The starting design is a helical minibinder of 69 residues, set against an N-acetyltransferase domain-containing protein from the FCB group.

Target sequence: MTETERLLLKPMSTDDSEFIFELYNSPNFIKFIGDRNIKSVKDAENYIIAKFLPQAERLGYGNYLIMLKSTGQKIGSVGIFEREGLEVHDIGFSFLPEFEGKGYGFEAARQLLETAFSEFGLKKISAITSKENIASQKLIEKLGFQYQSTVRLPDDEVELLYYELDK

Starting binder: DDEEFEKKVKEISKLSSEEVKELFDENREEFIELFKFGGRYAKKHGLTYKEVKDILEPLGLWKLFKGDR

A model of the two together, with the target as the first chain:
């Protein structure tokens, strides 16, 4: 468990299934990240088990729940992901609508990047985002990432913006 | 153990996606441990991401969910 001024970052677990159900069906998640076909809390639990737990066991890092220290509310997620089609592990983040635009994304992502460079042994991290997601682009740039190119992930026709950050 | 894990993955790979989903629904804790063990197995054997995905895909669910995030 890692903390910032306002936030706690906790490894995602099956205890967070109700939150993942809500987050992964939120408007901006669907619009910019995609529909994961999560139709129930059980589907969300299955998603955590299949997609997040194996990486956490294998690499020692993965997806993290973001909680407000002041209230204990679950507000978003931030993670570093191994991804087919990218050689450099990528950072991703998302928040429930009521917690957007409050500086939480920058605060959480900065902390995870610091941990990744100091503790996970990573020397470079990437970020991918949609051309239409101006807020994500600005956040990625504010974190110090440098634009490199566009990229298409395997079996996906959408071109994404590809950024990198060196240790 | 590694042999038991490999055997289970092979057996499950013979099932349809719907059959795996039903088996998973009825055996939640066993599948949680199976996926976690799959991660540790991959670490132990130095597997690439592609190899991890190929091993875990027969356990189901990867085909039903779009994306890696």

The binder's third helix lies along a helical stretch of the target that offers nonpolar I49, A50, L53 and P54, then charged E57 and R58. Binder Y49 rests on the target's E82–E84 loop, while the binder's last residue, R69, reaches strand residues F81, G92 and F93 of the target. Every structure and outcome here is computed, with nothing measured at the bench.

Each trial makes one or more swaps in the template, meaning the best design so far. Swapped residues always belong to the binder.

## Trial 1: K21→N

Built from the starting design, the K21→N variant is the stronger predicted binder. The second helix gives up a salt bridge to target D43, and asparagine finds no lasting partner, while binder I32 picks up target T14. These contacts don't readily explain the gain. The variant becomes the template.

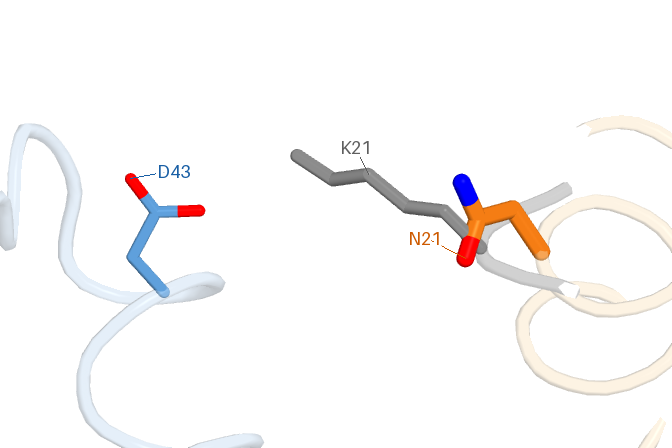
K21→N beside target D43, with the old side chain gray, the new one orange and target residues blue. Each close-up shows one of several predicted models, with close polar atoms joined by dashes; the text counts only contacts that most of the models share.

## Trial 2: I32→L/F35→M/G46→R

I32→L/F35→M/G46→R is worth a look, because it improves predicted binding. In the third helix, L32 keeps target I49 but drops T14, and M35 covers target I49, A50 and P54 as phenylalanine did. Binder R46, in a loop, has no stable contact. Flexible methionine may fit this nonpolar patch better, though no swap can claim the credit alone. All three join the template.

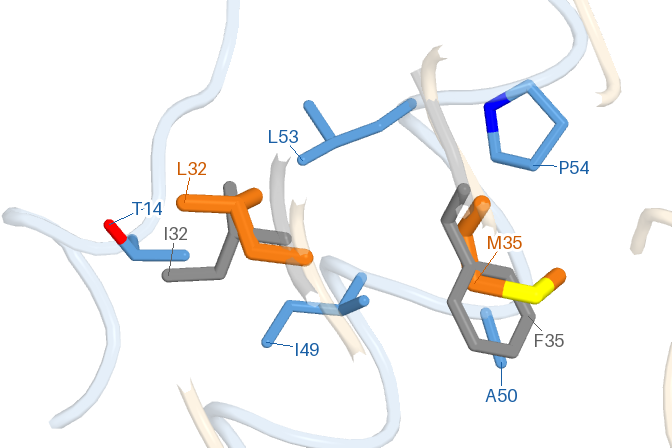
F35→M and I32→L with target T14, I49, A50, L53 and P54.

## Trial 3: D25→E/R28→W/F31→I

Benchmarked against the template, D25→E/R28→W/F31→I ranks far lower for predicted binding. Originally, D25 hydrogen-bonds to target N46, R28 pairs with target E45, and F31 lies against target N46 and I49. Tryptophan cannot replace that salt bridge, but the variant has no reliable placement, so the cause is uncertain.

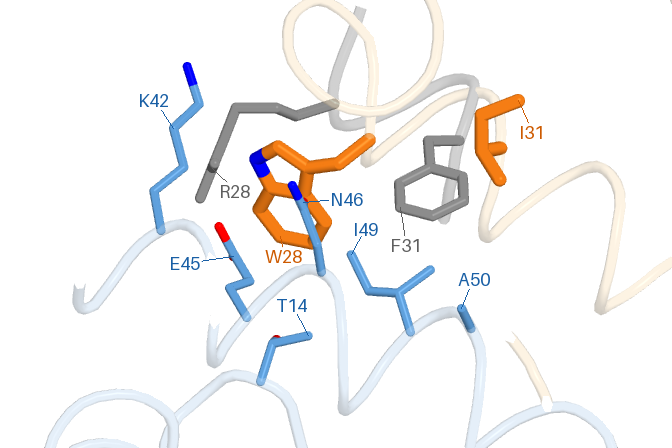
R28→W and F31→I laid onto the template's pose, near target K42, E45, N46 and I49.

## Trial 4: Y49→F

Relative to the template, Y49→F makes the modelled interaction weaker. The ring, in the fourth helix, still rests on target E82, R83 and E84, but the hydrogen bond to E84's backbone disappears. Since only a hydroxyl is removed, that bond probably helps seat the ring. The template keeps tyrosine.

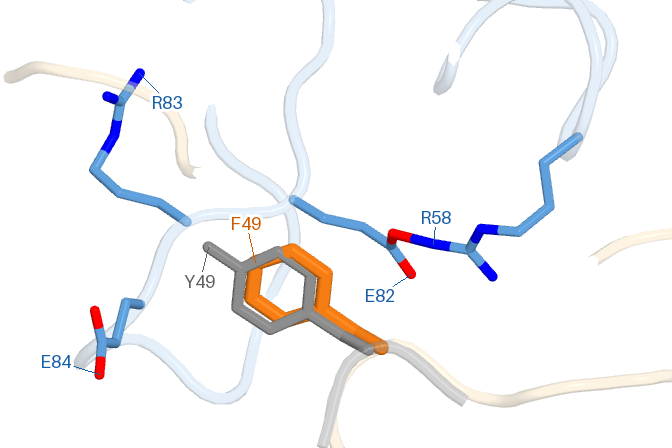
Y49→F with target R58, E82, R83 and E84.

## Trial 5: L32→V/M35→Y/T48→S

Let's talk about L32→V/M35→Y/T48→S. It hurts predicted binding. V32 and Y35 meet the same nonpolar target residues as before, and loop position 48 still only grazes target R58. However, binder D25 and F31 lose their hold around target N46, suggesting that the new shapes seat the helix differently.

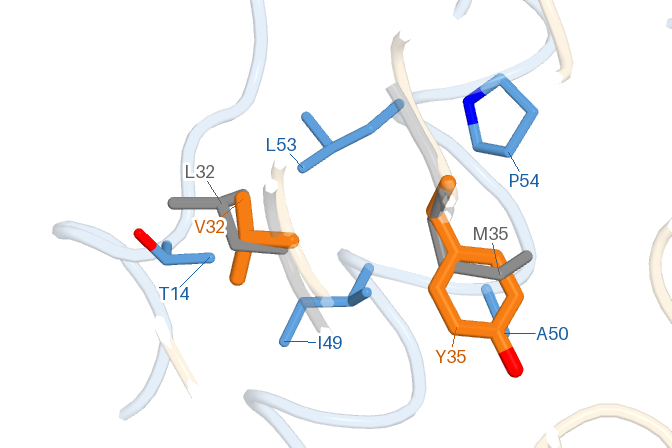
M35→Y and L32→V with target T14, I49, A50, L53 and P54.

## Trial 6: D1→N/M35→Y/W62→P

The D1→N/M35→Y/W62→P variant is a far weaker predicted binder than the template. Position 1 stays unengaged and Y35 keeps methionine's partners, but P62 loses tryptophan's packing and hydrogen bond with target E84, and the binder shifts. Proline may also distort the fifth helix.

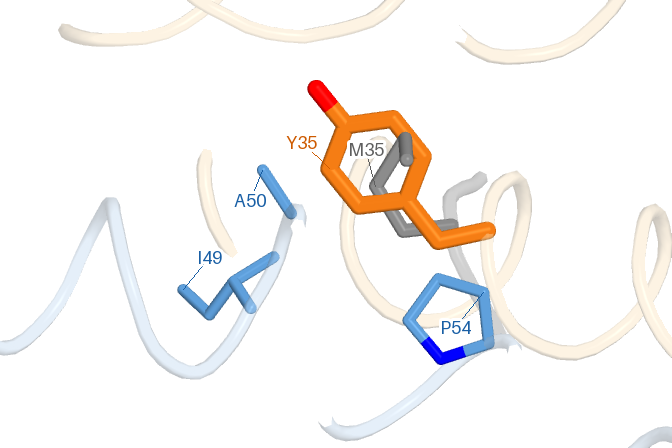
M35→Y against target I49, A50 and P54.

## Trial 7: S17→A/F24→A/M35→Y

S17→A/F24→A/M35→Y deserves a look, because it sharply impairs predicted binding. No trustworthy arrangement emerges to show whether Y35 keeps methionine's patch. Neither S17 nor F24 steadily touches the target in the template, so shrinking F24 might instead undermine the binder's own fold.

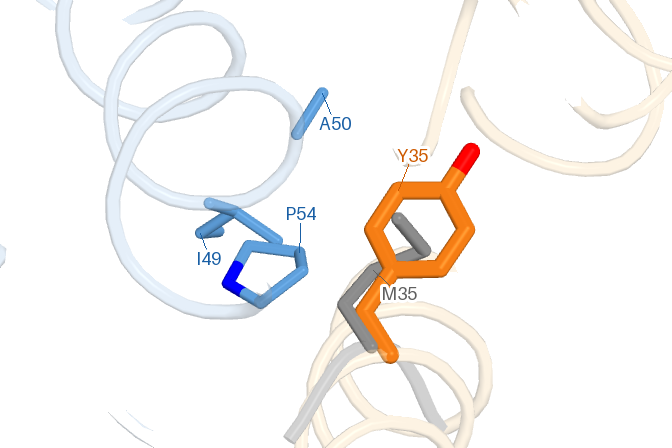
M35→Y with target I49, A50 and P54.

## Trial 8: K36→W/L47→Y/K63→W

Set against the template, K36→W/L47→Y/K63→W ranks much lower for computed binding. Beforehand, K36 lies across target L53 and E57, L47's backbone bonds to target R58, and K63 forms a salt bridge with target D155. Bulky aromatics remove positive charge and may crowd these sites, although the variant's position is unresolved.

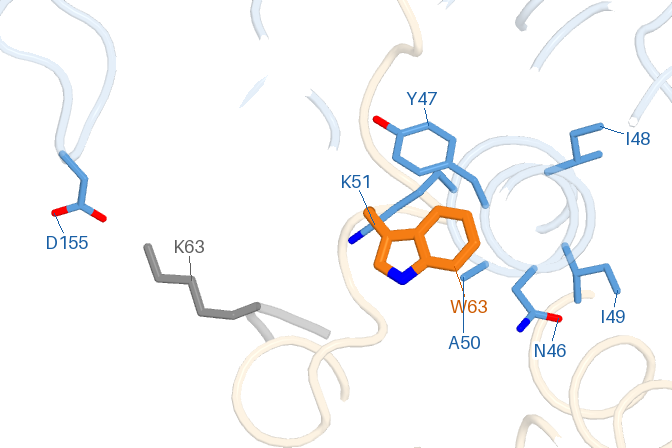
K63→W laid onto the template's pose, with target N46 through K51 and D155.

## Trial 9: K43→Q/D68→T/R69→P

Compared with the template, K43→Q/D68→T/R69→P makes the predicted interaction far weaker. Q43 still leans on target R58. In the tail, T68 keeps only hydrogen bonds where aspartate had salt bridges to target R36 and R83. P69 touches target F52 and F81 but lacks arginine's hydrogen bonds to target R36, Y47, F93 and S94. Losing this polar network plausibly loosens the tail.

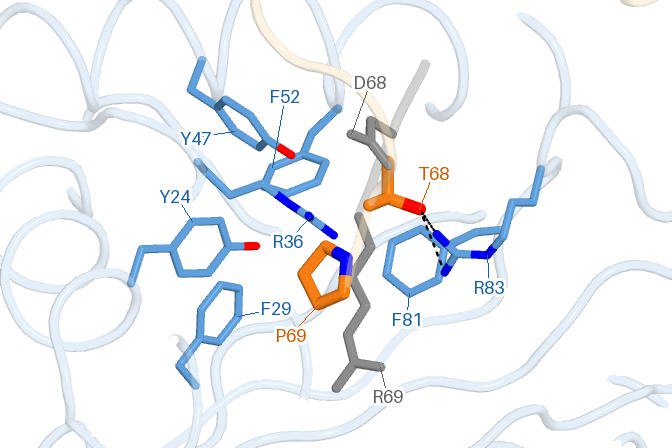
R69→P and D68→T among target R36, Y47, F52, F81 and R83.

## Trial 10: M35→Q/D68→Q/R69→M

Consider M35→Q/D68→Q/R69→M. It badly hurts predicted binding, leaving no dependable pose. The swaps remove the charge that pairs with target R36 and R83, strip position 69 of its hydrogen-bonding tip, and make the partner of target I49 polar. Any of these could matter.

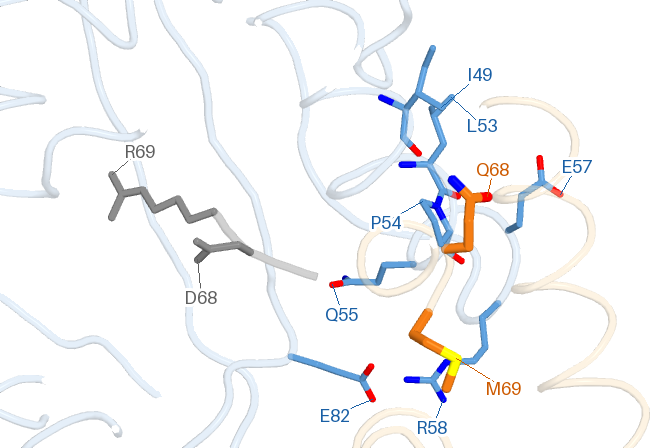
R69→M and D68→Q laid onto the template's pose, with target residues including L53, P54, E57 and R58.

## Trial 11: D25→N/M35→F/L59→I

Made from the template, D25→N/M35→F/L59→I is expected to be a much weaker binder. It neutralizes the partner of target N46, restores a ring at 35 and alters a fourth-helix residue with no regular target contact. Its placement is too uncertain to reveal new contacts.

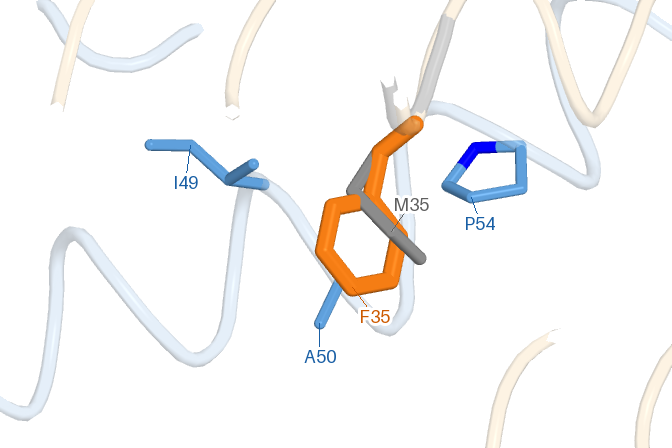
M35→F with target I49, A50 and P54.

## Trial 12: L64→V/F65→M/R69→K

L64→V/F65→M/R69→K merits attention, because it greatly impairs modelled binding. In the template, L64's backbone bonds to target K51 and F65 merely brushes target A50 and K51. The variant cannot be placed reliably. Lysine retains the charge at 69 but lacks arginine's broad guanidinium group, which the target's strands may require.

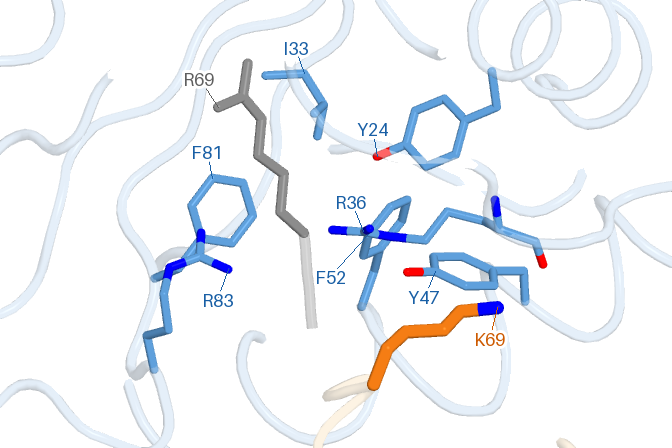
R69→K laid onto the template's pose, near target I33, R36, Y47 and F81.

## Trial 13: D25→N/M35→F/L59→A

Benchmarked against the template, D25→N/M35→F/L59→A ranks far lower for predicted binding. As in trial 11, no clear pose shows whether contacts with target N46 and the nonpolar patch survive. The shared swaps are suspects, but both variants also lose binder L59.

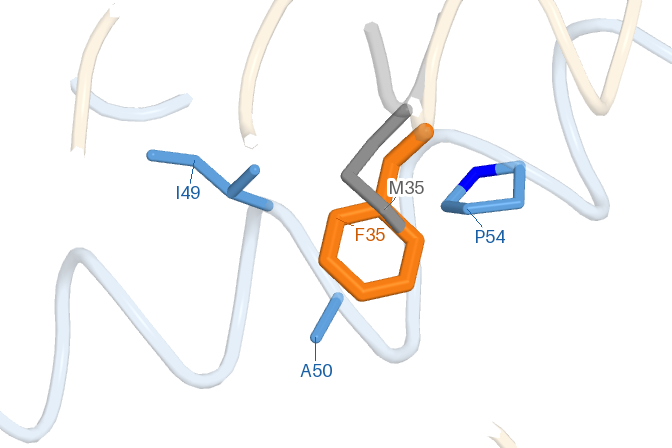
M35→F beside target I49, A50 and P54.

## Trial 14: G39→S

Relative to the template, G39→S makes the computed interaction much weaker. This third-helix glycine just skims target P54, E57 and R58. Serine presses on target E57, while binder D25 and F31 let go of target N46. Even a small side chain seems to disturb the helix's close approach.

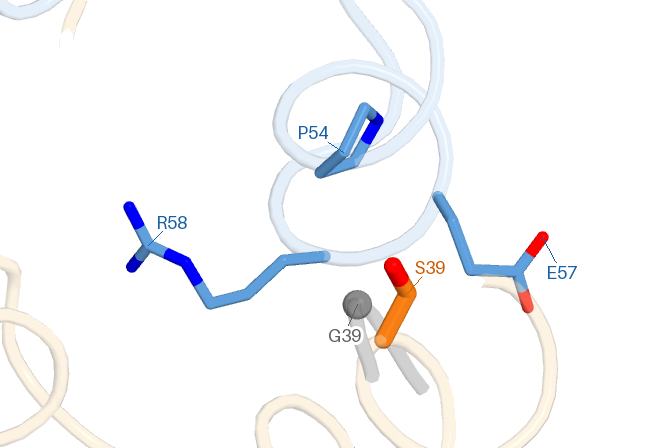
G39→S facing target P54, E57 and R58.

## Trial 15: R28→S/K43→R/R69→Q

Let's turn to R28→S/K43→R/R69→Q. It severely hurts predicted binding. S28 loses the salt bridge to target E45, while R43 leaves target R58 to pair with target E57. Q69 keeps target F81 and bonds through its backbone to target Y24, but loses target F93 and S94. The new bonds apparently cannot cover the losses.

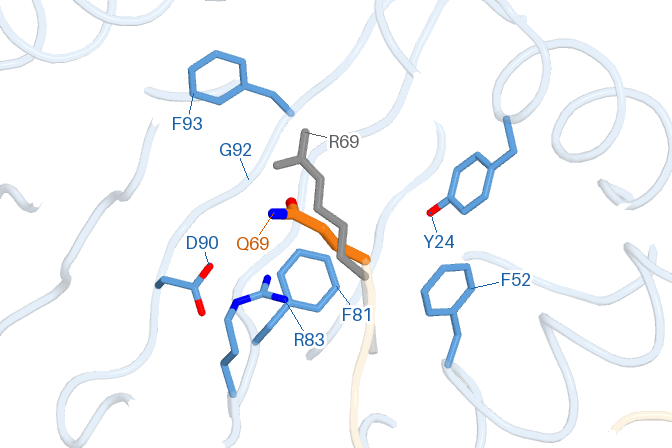
R69→Q among target Y24, F52, F81, G92 and F93.

## Trial 16: G39→F/F65→L/K66→R

Built from the template, G39→F/F65→L/K66→R is the weaker predicted binder by a wide margin, with no credible pose. Originally, F65 makes only glancing contact and K66 pairs with target E84. Given the serine result, a ring at 39 crowding target P54, E57 and R58 is a plausible cause.

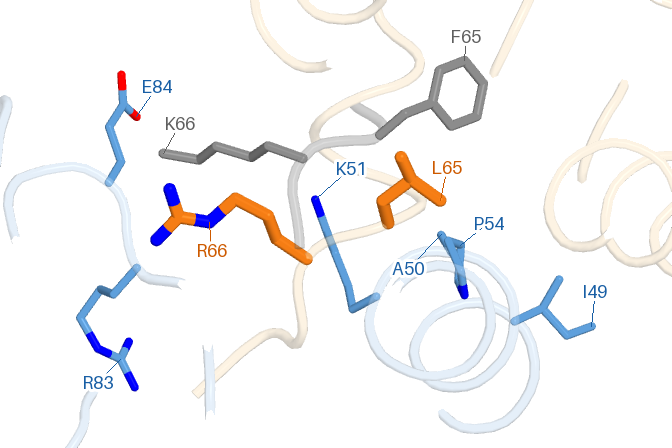
K66→R and F65→L laid onto the template's pose, near target A50, K51, R83 and E84.

## Trial 17: L32→F

L32→F is worth examining, because it strongly impairs predicted binding. Leucine touches target I49, and phenylalanine adds target T14 and L53. Elsewhere, binder W62 stops packing against target E84 and binder K63 loses target D155. The larger ring may gain local contact at the expense of the overall fit.

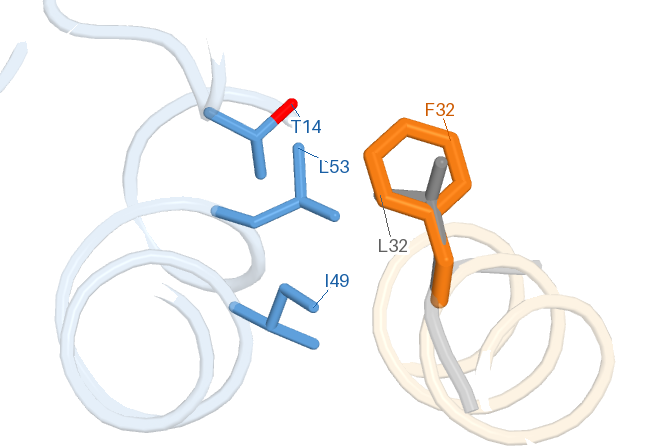
L32→F with target T14, I49 and L53.

## What the predictions favor

The best design comes from trial 2. It carries K21→N/I32→L/F35→M/G46→R and is predicted to bind far better than the start.

Final binder: DDEEFEKKVKEISKLSSEEVNELFDENREEFLELMKFGGRYAKKHRLTYKEVKDILEPLGLWKLFKGDR

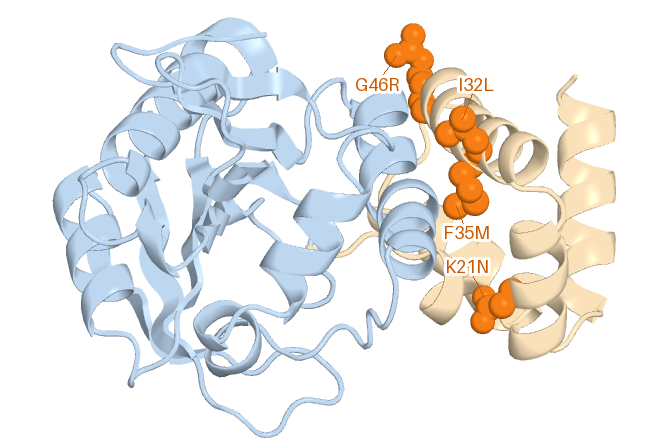
The final complex, with the target pale blue, the binder pale orange and side chains changed from the start as orange spheres.

Along the target's nonpolar helical patch, the predictions favor leucine over phenylalanine at binder position 32 and glycine at 39. Methionine appears to suit 35, though it is never tested alone. Binder D25, R28 and F31 supply a hydrogen bond, a positive charge and an aromatic face around target E45 and N46, while binder K36, R40 and K43 lay long side chains against target E57 and R58.

At the target's loops, the models prefer binder Y49 with its hydroxyl, and the best design keeps W62 and lysines near target E84 and D155. The binder's tail appears to need an acidic D68 between target R36 and R83, and arginine at 69 against the strands, although that evidence comes from combined swaps. The predictions argue against adding bulk at 32 or 39, removing the hydroxyl at 49, or dismantling the tail's polar network.